# Substitutions in a minibinder against a HECT domain-containing protein

The target was a eumetazoan HECT domain-containing protein, possibly a single domain of it: MSAELVEKVFNQVLPVDKYIQDLRTGLDSLGLVQLVQELPAVIHLFTPQQSNPLTVKMLTHLLNPQFSAEGSNRRQRENSTYKLFIKYMREAASGRRGAVNLGSILRFATGTEEEPALGFALQPSIQFMESANFLPTANTCINRMNLSLPDESNPLPLQEELFNLFDLAFCNTFFGLE

The starting design was a 68-residue helical minibinder: MILDALKEAADTGDLILALSLTRYLVETYGIDEAIRYLRRAAREADGSKNPERIRSKARAHIVFLRAQ

Co-folded model of the target and the binder:
């Protein structure tokens, strides 16, 4: 966002005759229409941000877990991983996970830090899968996050070990910025 | 010294600094050498304010690098 856009808030400075003409001249000189077309985000300087912060409740509802049948052995393994993921979300929401916040987690799963105004075309989801390690993965084309299941040969790590892996996956600024 | 910086970032919980230093090691020396630095930081964690924190974060970074 540039300081030039603050000058484009002329609609709020309106309507003194002479000053309107001077502002229009400056807008034409800066190519305002082209600037807005090339950098649509600059419109945020003209309007208040209307974003609601994510809450744990909102993100939990957005990320729909794909559970196995109640009472199954797989469901028990899914529940154990999911309980820790929920606890991690609470820590991230409270600022206890450094650079990772709830927006970071949503971006990992979907590619965006906020729910779109019209909602997601594909509902975000959590899939549980066997994996060699407990590092989360995602396919943002279908808004799916994968969490690892424990088994006898690959038990759940201690909470802080698991949370250190979540920190790295959800930080998302290291190698995966494409 | 990069080892001291890695241990300090882990000790303070500075995730961005830790990732930046790890990326620097990978880009400069390659992934195998970066992993060796992380293992050394874990081995030399004693004497730090929170050596288990350093060891735990080093293990997590190694898993992360191997998954890349």
């Amino acid at each position: 966002m540039s300081a030039e856009l603050v000058e484009k808030v002329f609609n709020q400075v309106l309507p003194v005759d002479k000053y309107i003409q001077d502002l229009r001249t400056g807008l034409d000189s800066l190519g305002l229409v082209q600037l807005v077309q090339e950098l649509p985000a600059v419109i945020h300087l003209f309007t208040p941000q209307q974003s609601n912060p994510l809450t744990v409740k909102m993100l939990t509802h957005l990320l729909n877990p794909q559970f196995s049948a109640e009472g199954s052995n797989r469901r028990q393994r899914e529940n154990s991983t999911y309980k820790l993921f929920i606890k991690y979300m609470r820590e991230a929401a409270s600022g206890r996970r450094g650079a990772v916040n709830l927006g970071s987690i949503l971006r990992f799963a979907t590619g965006t830090e906020e729910e779109p105004a019209l909602g997601f075309a594909l509902q975000p989801s959590i899939q549980f899968m066997e994996s060699a390690n407990f590092l989360p993965t995602a396919n943002t084309c279908i808004n799916r996050m994968n969490l690892s299941l424990p088994d006898e040969s690959n038990p759940l790590p201690l909470q802080e070990e698991l949370f250190n892996l979540f920190d790295l996956a959800f930080c998302n600024t290291f190698f995966g910025l494409e | 010294m990069i080892l001291d910086a890695l241990k300090e970032a882990a000790d303070t919980g500075d995730l961005i600094l830790a990732l930046s230093l790890t990326r620097y090691l990978v880009e400069t020396y390659g992934i195998d050498e970066a992993i060796r630095y992380l293992r050394r930081a874990a081995r030399e964690a004693d004497g730090s304010k929170n050596p288990e924190r350093i060891r735990s974060k080093a293990r997590a970074h190694i898993v992360f690098l191997r998954a890349q």

The site centred on a helical stretch of the target, running from polar Glu161 and Asn164 to hydrophobic Leu165, Leu168 and Cys171. Nearby loops supplied Asn133, Leu135, Phe174 and Phe175, and the binder faced this surface with helices 2 and 4. All structures and outcomes here were predicted computationally, and none was tested experimentally.

Each round made substitutions in the current lead, the best design up to that point. Residues numbered above 68 are the target's, and the rest are the binder's unless stated otherwise.

## Round 1: arginine in place of Ser56, alanine in place of Arg59

The pair ranked far worse than the starting design and could not be placed reliably on the target. On helix 4, Ser56 had hydrogen-bonded to Glu161 and Asn164, while Arg59 had formed a salt bridge with Glu161. Moving the positive charge one helical turn apparently could not replace that arrangement.

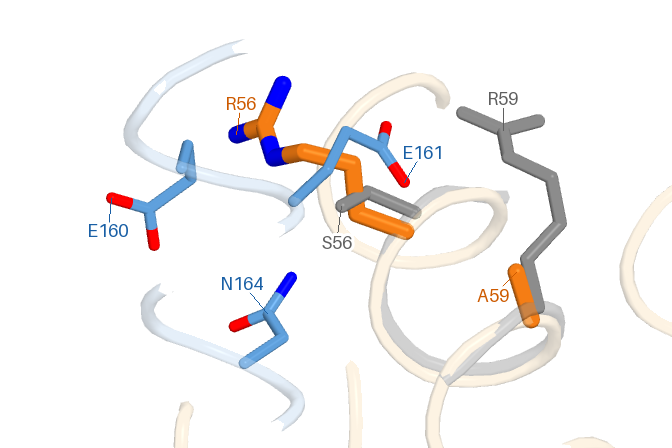
Arg56 and Ala59 on the earlier pose near target Glu161 and Asn164, with old side chains gray, new ones orange and target residues blue. Throughout, dashed lines are the polar contacts of just the one model drawn; the discussion ignores those that don't recur across predictions.

## Round 2: arginine in place of Leu19

This was predicted to be strongly deleterious, leaving no dependable binding mode. From helix 2, Leu19 had rested against Leu168, Cys171 and Phe174, a hydrophobic patch where burying a charge was probably costly.

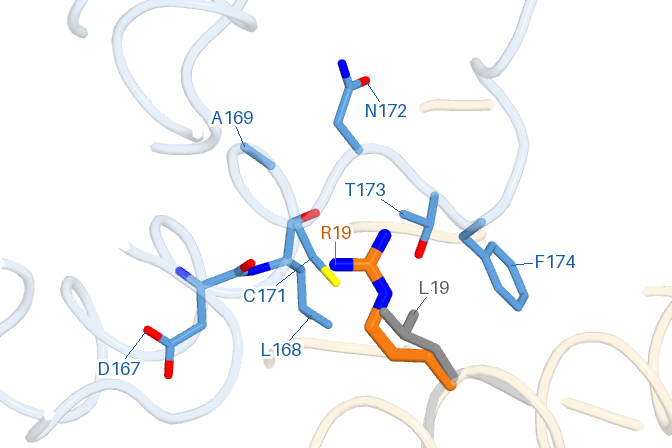
Arg19 on the earlier pose, near target Leu168, Cys171 and Phe174.

## Round 3: methionine in place of Leu19, isoleucine in place of Leu25

The variant ranked better and became the current lead. Met19 kept Leu168 and Cys171 but exchanged Phe174 for Asn172 and Phe175. As the binder shifted, Ile16 also reached Phe175, and Arg23 hydrogen-bonded to that residue's backbone. Position 25 made no lasting target contact, so flexible, nonpolar methionine seemed the likelier contributor, though neither substitution was tested alone.

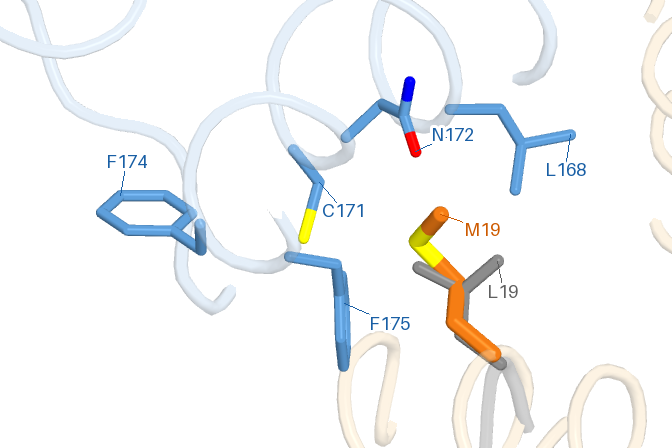
Met19 among target Leu168, Cys171, Asn172 and Phe175.

## Round 4: glutamate in place of Arg36, tyrosine in place of His61

A large predicted loss followed. Position 36, on helix 3, lay outside the interface, while Tyr61 met Leu168 as histidine had. The binder moved, perhaps to accommodate the larger ring: Ile16 lost Phe175 and Arg23 lost its backbone hydrogen bond, although Arg23 gained Phe174 and Phe64 gained Phe175.

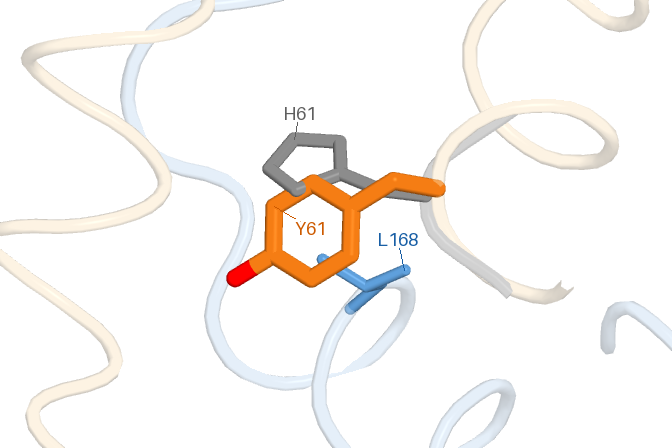
Tyr61 beside target Leu168.

## Round 5: alanine in place of Lys7, glutamate in place of Ser20, valine in place of Leu21

These ranked worse than the current lead. Only Ser20 had even grazed the target, at Phe175, and none of the replacements held a contact. The binder shifted, separating Ile16 and Met19 from Phe175 and breaking Arg23's hydrogen bond to it, which may explain the loss.

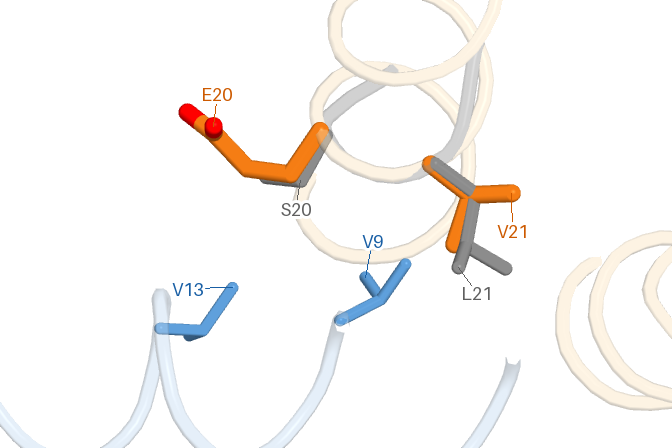
Glu20 and Val21 with target Val9 and Val13, the old binder overlaid on the new pose.

## Round 6: arginine in place of Ser20, methionine in place of Arg23

The combination was predicted to be deleterious. In a shifted pose, Arg20 lay against Phe175, which serine had only brushed, but Met23 kept neither the packing nor the hydrogen bond of Arg23. Arginine seemed more useful at its original position.

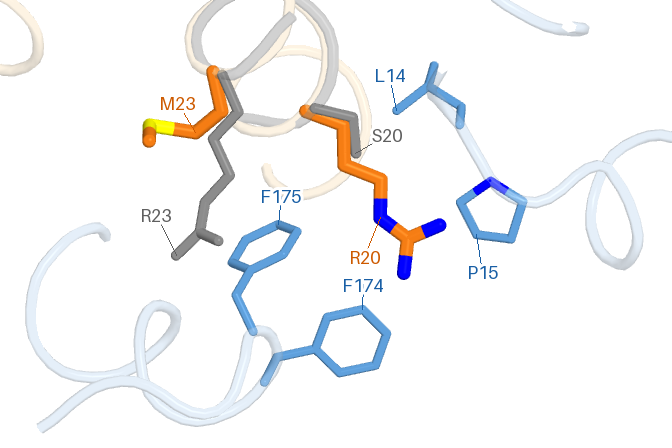
Arg20 and Met23 with target Phe174 and Phe175, the old binder overlaid on the new pose.

## Round 7: alanine in place of Leu17, arginine in place of Ser56, tyrosine in place of His61

This design ranked far worse, and its placement was uncertain. Leu17 had made no stable target contact, whereas Ser56 had bonded to Glu161 and Asn164 and His61 had touched Leu168. Enlarging both helix 4 residues may have crowded the target helix.

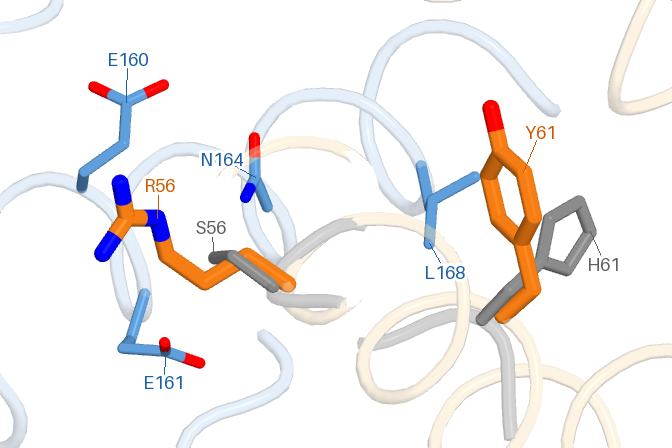
Arg56 and Tyr61 on the earlier pose, near target Glu161, Asn164 and Leu168.

## Round 8: glutamate in place of Arg36

Alone, this substitution was predicted to be beneficial, and it was carried forward. The contacts did not explain why: neither side chain engaged the target, and Arg23 lost its hydrogen bond to Phe175. The result did implicate Tyr61, alone or in combination, in the loss of round 4.

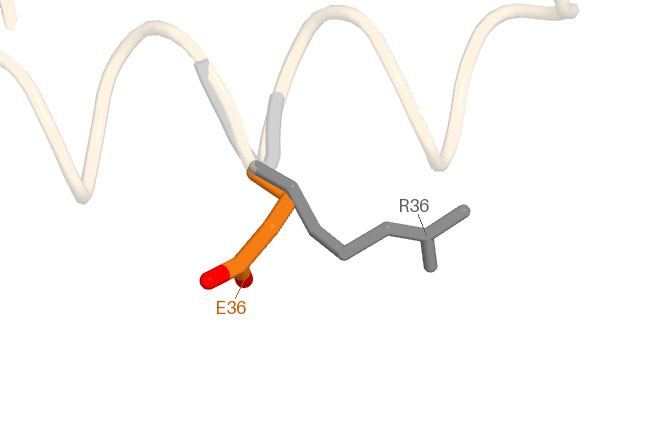
Glu36, with no target residue near enough to show.

## Round 9: glycine in place of Ser56, tyrosine in place of Lys57

The predicted loss was large, with no convincing complex. Lys57 had sat near the like charge of Arg97, but both it and Ser56 had hydrogen-bonded to Asn164. Any relief of repulsion was probably outweighed by disrupting those bonds, and glycine also tends to weaken helices.

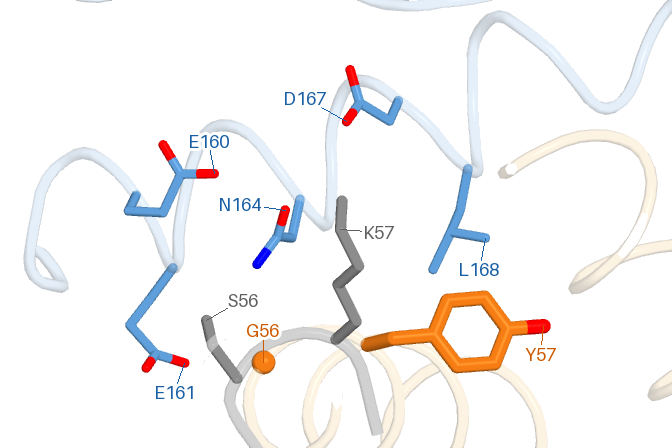
Gly56 and Tyr57 on the earlier pose, near target Glu161, Asn164 and Asp167.

## Round 10: serine in place of Ala18, arginine in place of Ser56, isoleucine in place of Val63

Together these ranked far worse. Position 18 stayed out of contact, and Ile63 kept valine's partners, Asn133 and Leu165. Arg56 merely skimmed Glu160, Glu161 and Asn164 and lacked serine's hydrogen bonds, suggesting that fit mattered more here than complementary charge.

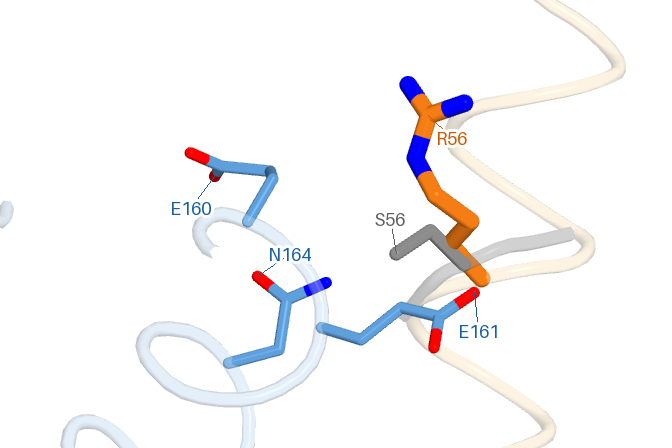
Arg56 beside target Glu160, Glu161 and Asn164.

## Round 11: tyrosine in place of Arg59, glutamine in place of His61

The pair was predicted to be strongly deleterious, and no trustworthy pose emerged. Tyrosine could not reproduce the salt bridge to Glu161, and glutamine offered Leu168 no ring. Either could have been responsible.

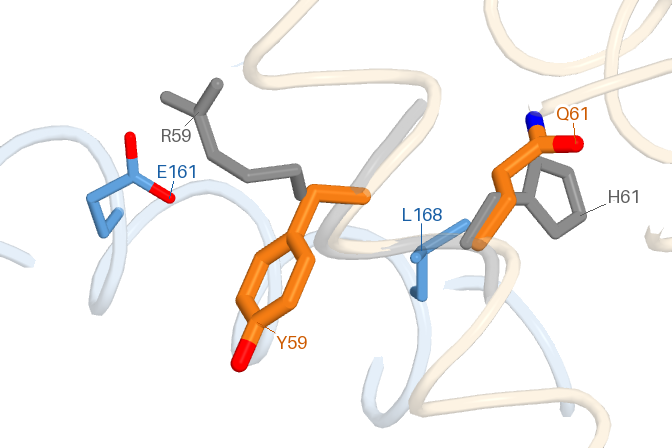
Tyr59 and Gln61 on the earlier pose, near target Glu161 and Leu168.

## Round 12: serine in place of Leu15, asparagine in place of Ser56

The variant ranked far below the current lead and had no reliable placement. Serine removed the nonpolar bulk that Leu15 had set against Asp167 and Cys171. Asparagine can form hydrogen bonds, but may have been too long to reproduce those of Ser56.

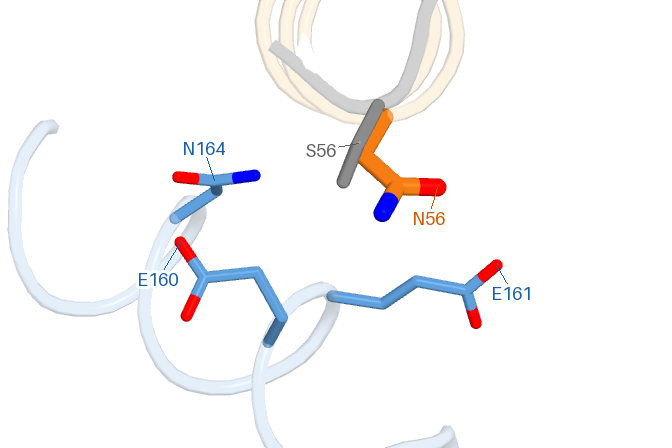
Asn56 with target Glu160, Glu161 and Asn164.

## Round 13: isoleucine in place of Phe64

This single substitution brought a large predicted loss and left the pose in doubt. Phe64, on helix 4, had spanned Leu135, Leu168 and Asn172. Hydrophobicity alone seemed insufficient, presumably because branched isoleucine lacks the ring's reach and flat face.

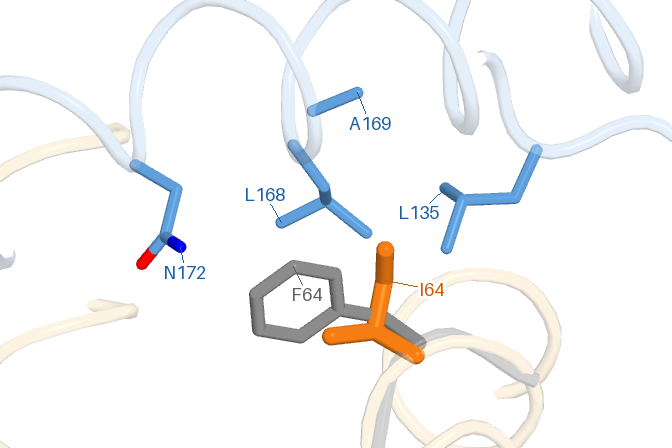
Ile64 on the earlier pose, near target Leu135, Leu168 and Asn172.

## Round 14: leucine in place of Ala10, tyrosine in place of His61, isoleucine in place of Val63

The set was predicted to be neutral and was not kept. Position 10 lay outside the interface, while Tyr61 and Ile63 retained their predecessors' partners. A shift cost Ser56 its bond to Glu161 but let Arg23 contact Phe174 and hydrogen-bond to its backbone, possibly an even trade. Tyr61 was therefore tolerable in this company.

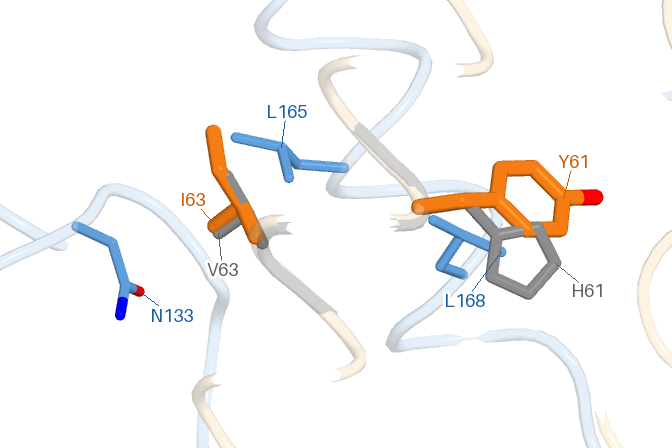
Tyr61 and Ile63 with target Asn133, Leu165 and Leu168.

## Round 15: valine in place of Leu15, valine in place of Ala60

The two valines ranked far worse, giving no well-defined complex. Ala60 had nestled against Asn164 and Leu165, where a branched side chain may not have fitted. Valine at 15 also shortened the reach toward Asp167 and Cys171, and both substitutions were less favorable for a helix.

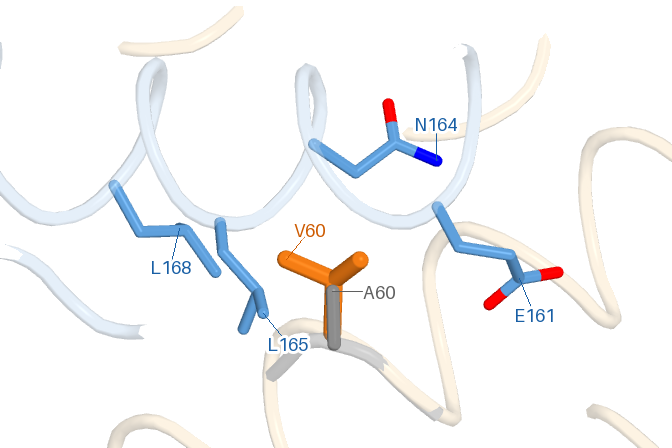
Val60 on the earlier pose, near target Asn164 and Leu165.

## Round 16: glutamate in place of Ala5, leucine in place of Ala10, isoleucine in place of Val63

A predicted gain made this the current lead. Positions 5 and 10, on helix 1, had no persistent target contact before or after, and Ile63 met Asn133 and Leu165 as valine had. Fuller packing there or a steadier binder fold might have helped, but no substitution could be credited individually.

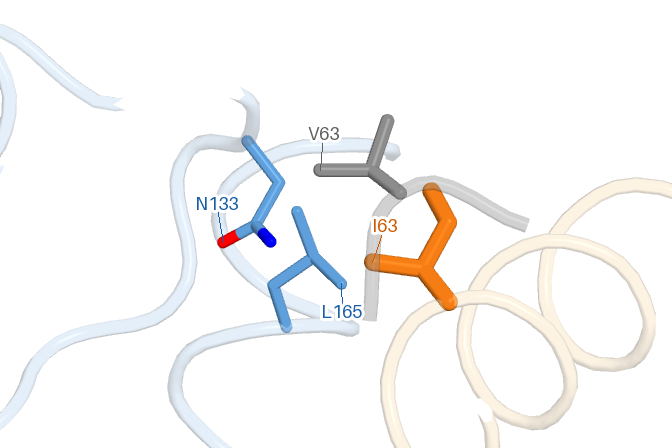
Ile63 beside target Asn133 and Leu165.

## Round 17: lysine in place of Arg23, leucine in place of Phe64

These were predicted to be strongly deleterious. Arg23 had engaged Phe174 and Phe175, and Phe64 had contacted Leu135, Leu168, Asn172 and Phe175. The binder moved, leaving Lys23 grazing target Ser29, Leu64 against target Leu45 and Ala60 parted from Leu165. Conserving charge and hydrophobicity was apparently not enough to hold it in place.

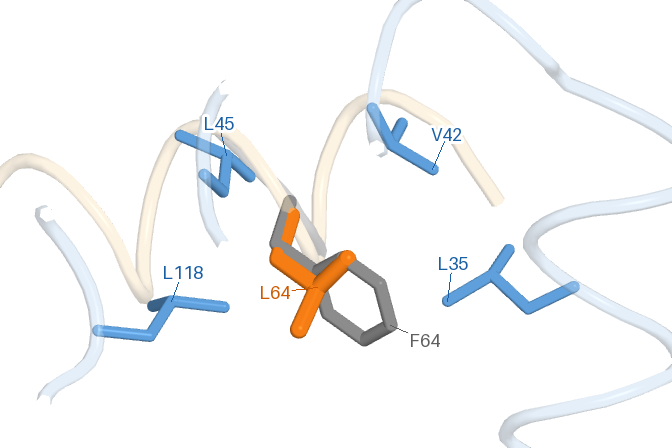
Leu64 with target Leu35, Val42, Leu45 and Leu118, the old binder overlaid on the new pose.

## Round 18: isoleucine in place of Met19

The ranking was essentially unchanged, so methionine stayed. Ile19 kept Leu168 and Cys171, while both it and Phe64 lost Asn172. Covering the hydrophobic patch thus seemed more important than reaching Asn172.

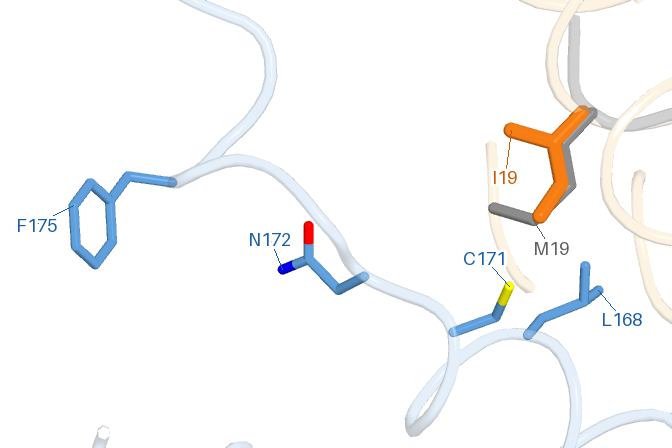
Ile19 with target Leu168, Cys171, Asn172 and Phe175.

## The final design and what the target favored

The best design came from round 16 and ranked far better than the start, with a confidently predicted interface. It carried Glu5, Leu10, Met19, Ile25, Glu36 and Ile63.

Its sequence was: MILDELKEALDTGDLILAMSLTRYIVETYGIDEAIEYLRRAAREADGSKNPERIRSKARAHIIFLRAQ

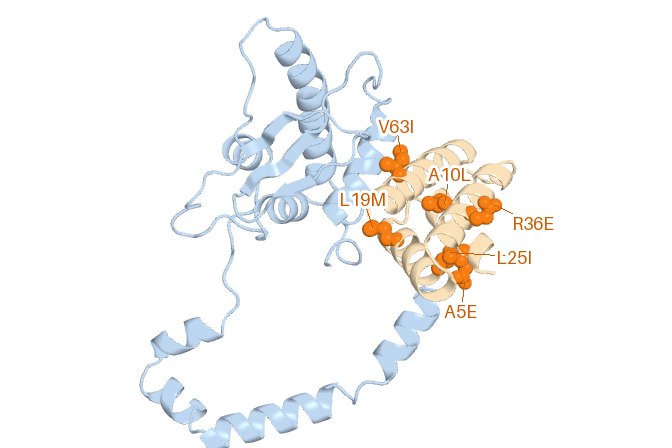
The final complex, with the target pale blue, the binder pale orange and side chains that differ from the start as orange spheres.

The predictions favored a hydrophobic centre over target Leu168 and Cys171, with the ring of Phe64 and a nonpolar residue, methionine or isoleucine, at binder position 19. Around it sat Leu15, a small Ala60, His61, and valine or isoleucine at 63. At one edge, the short hydroxyl side chain of Ser56 and the basic Lys57 and Arg59 engaged target Glu161 and Asn164. At the other, Arg23 held the target's Phe174 and Phe175 loop.

The clearest things to avoid were arginine at 19 and isoleucine at 64, each tested alone. Every variant replacing Leu15, Arg23, Ser56, Lys57, Arg59 or Ala60 also ranked worse, though always alongside other substitutions. Overall, the predictions favored preserving those residues while exploring modest nonpolar changes at the interface and positions outside it, such as 36.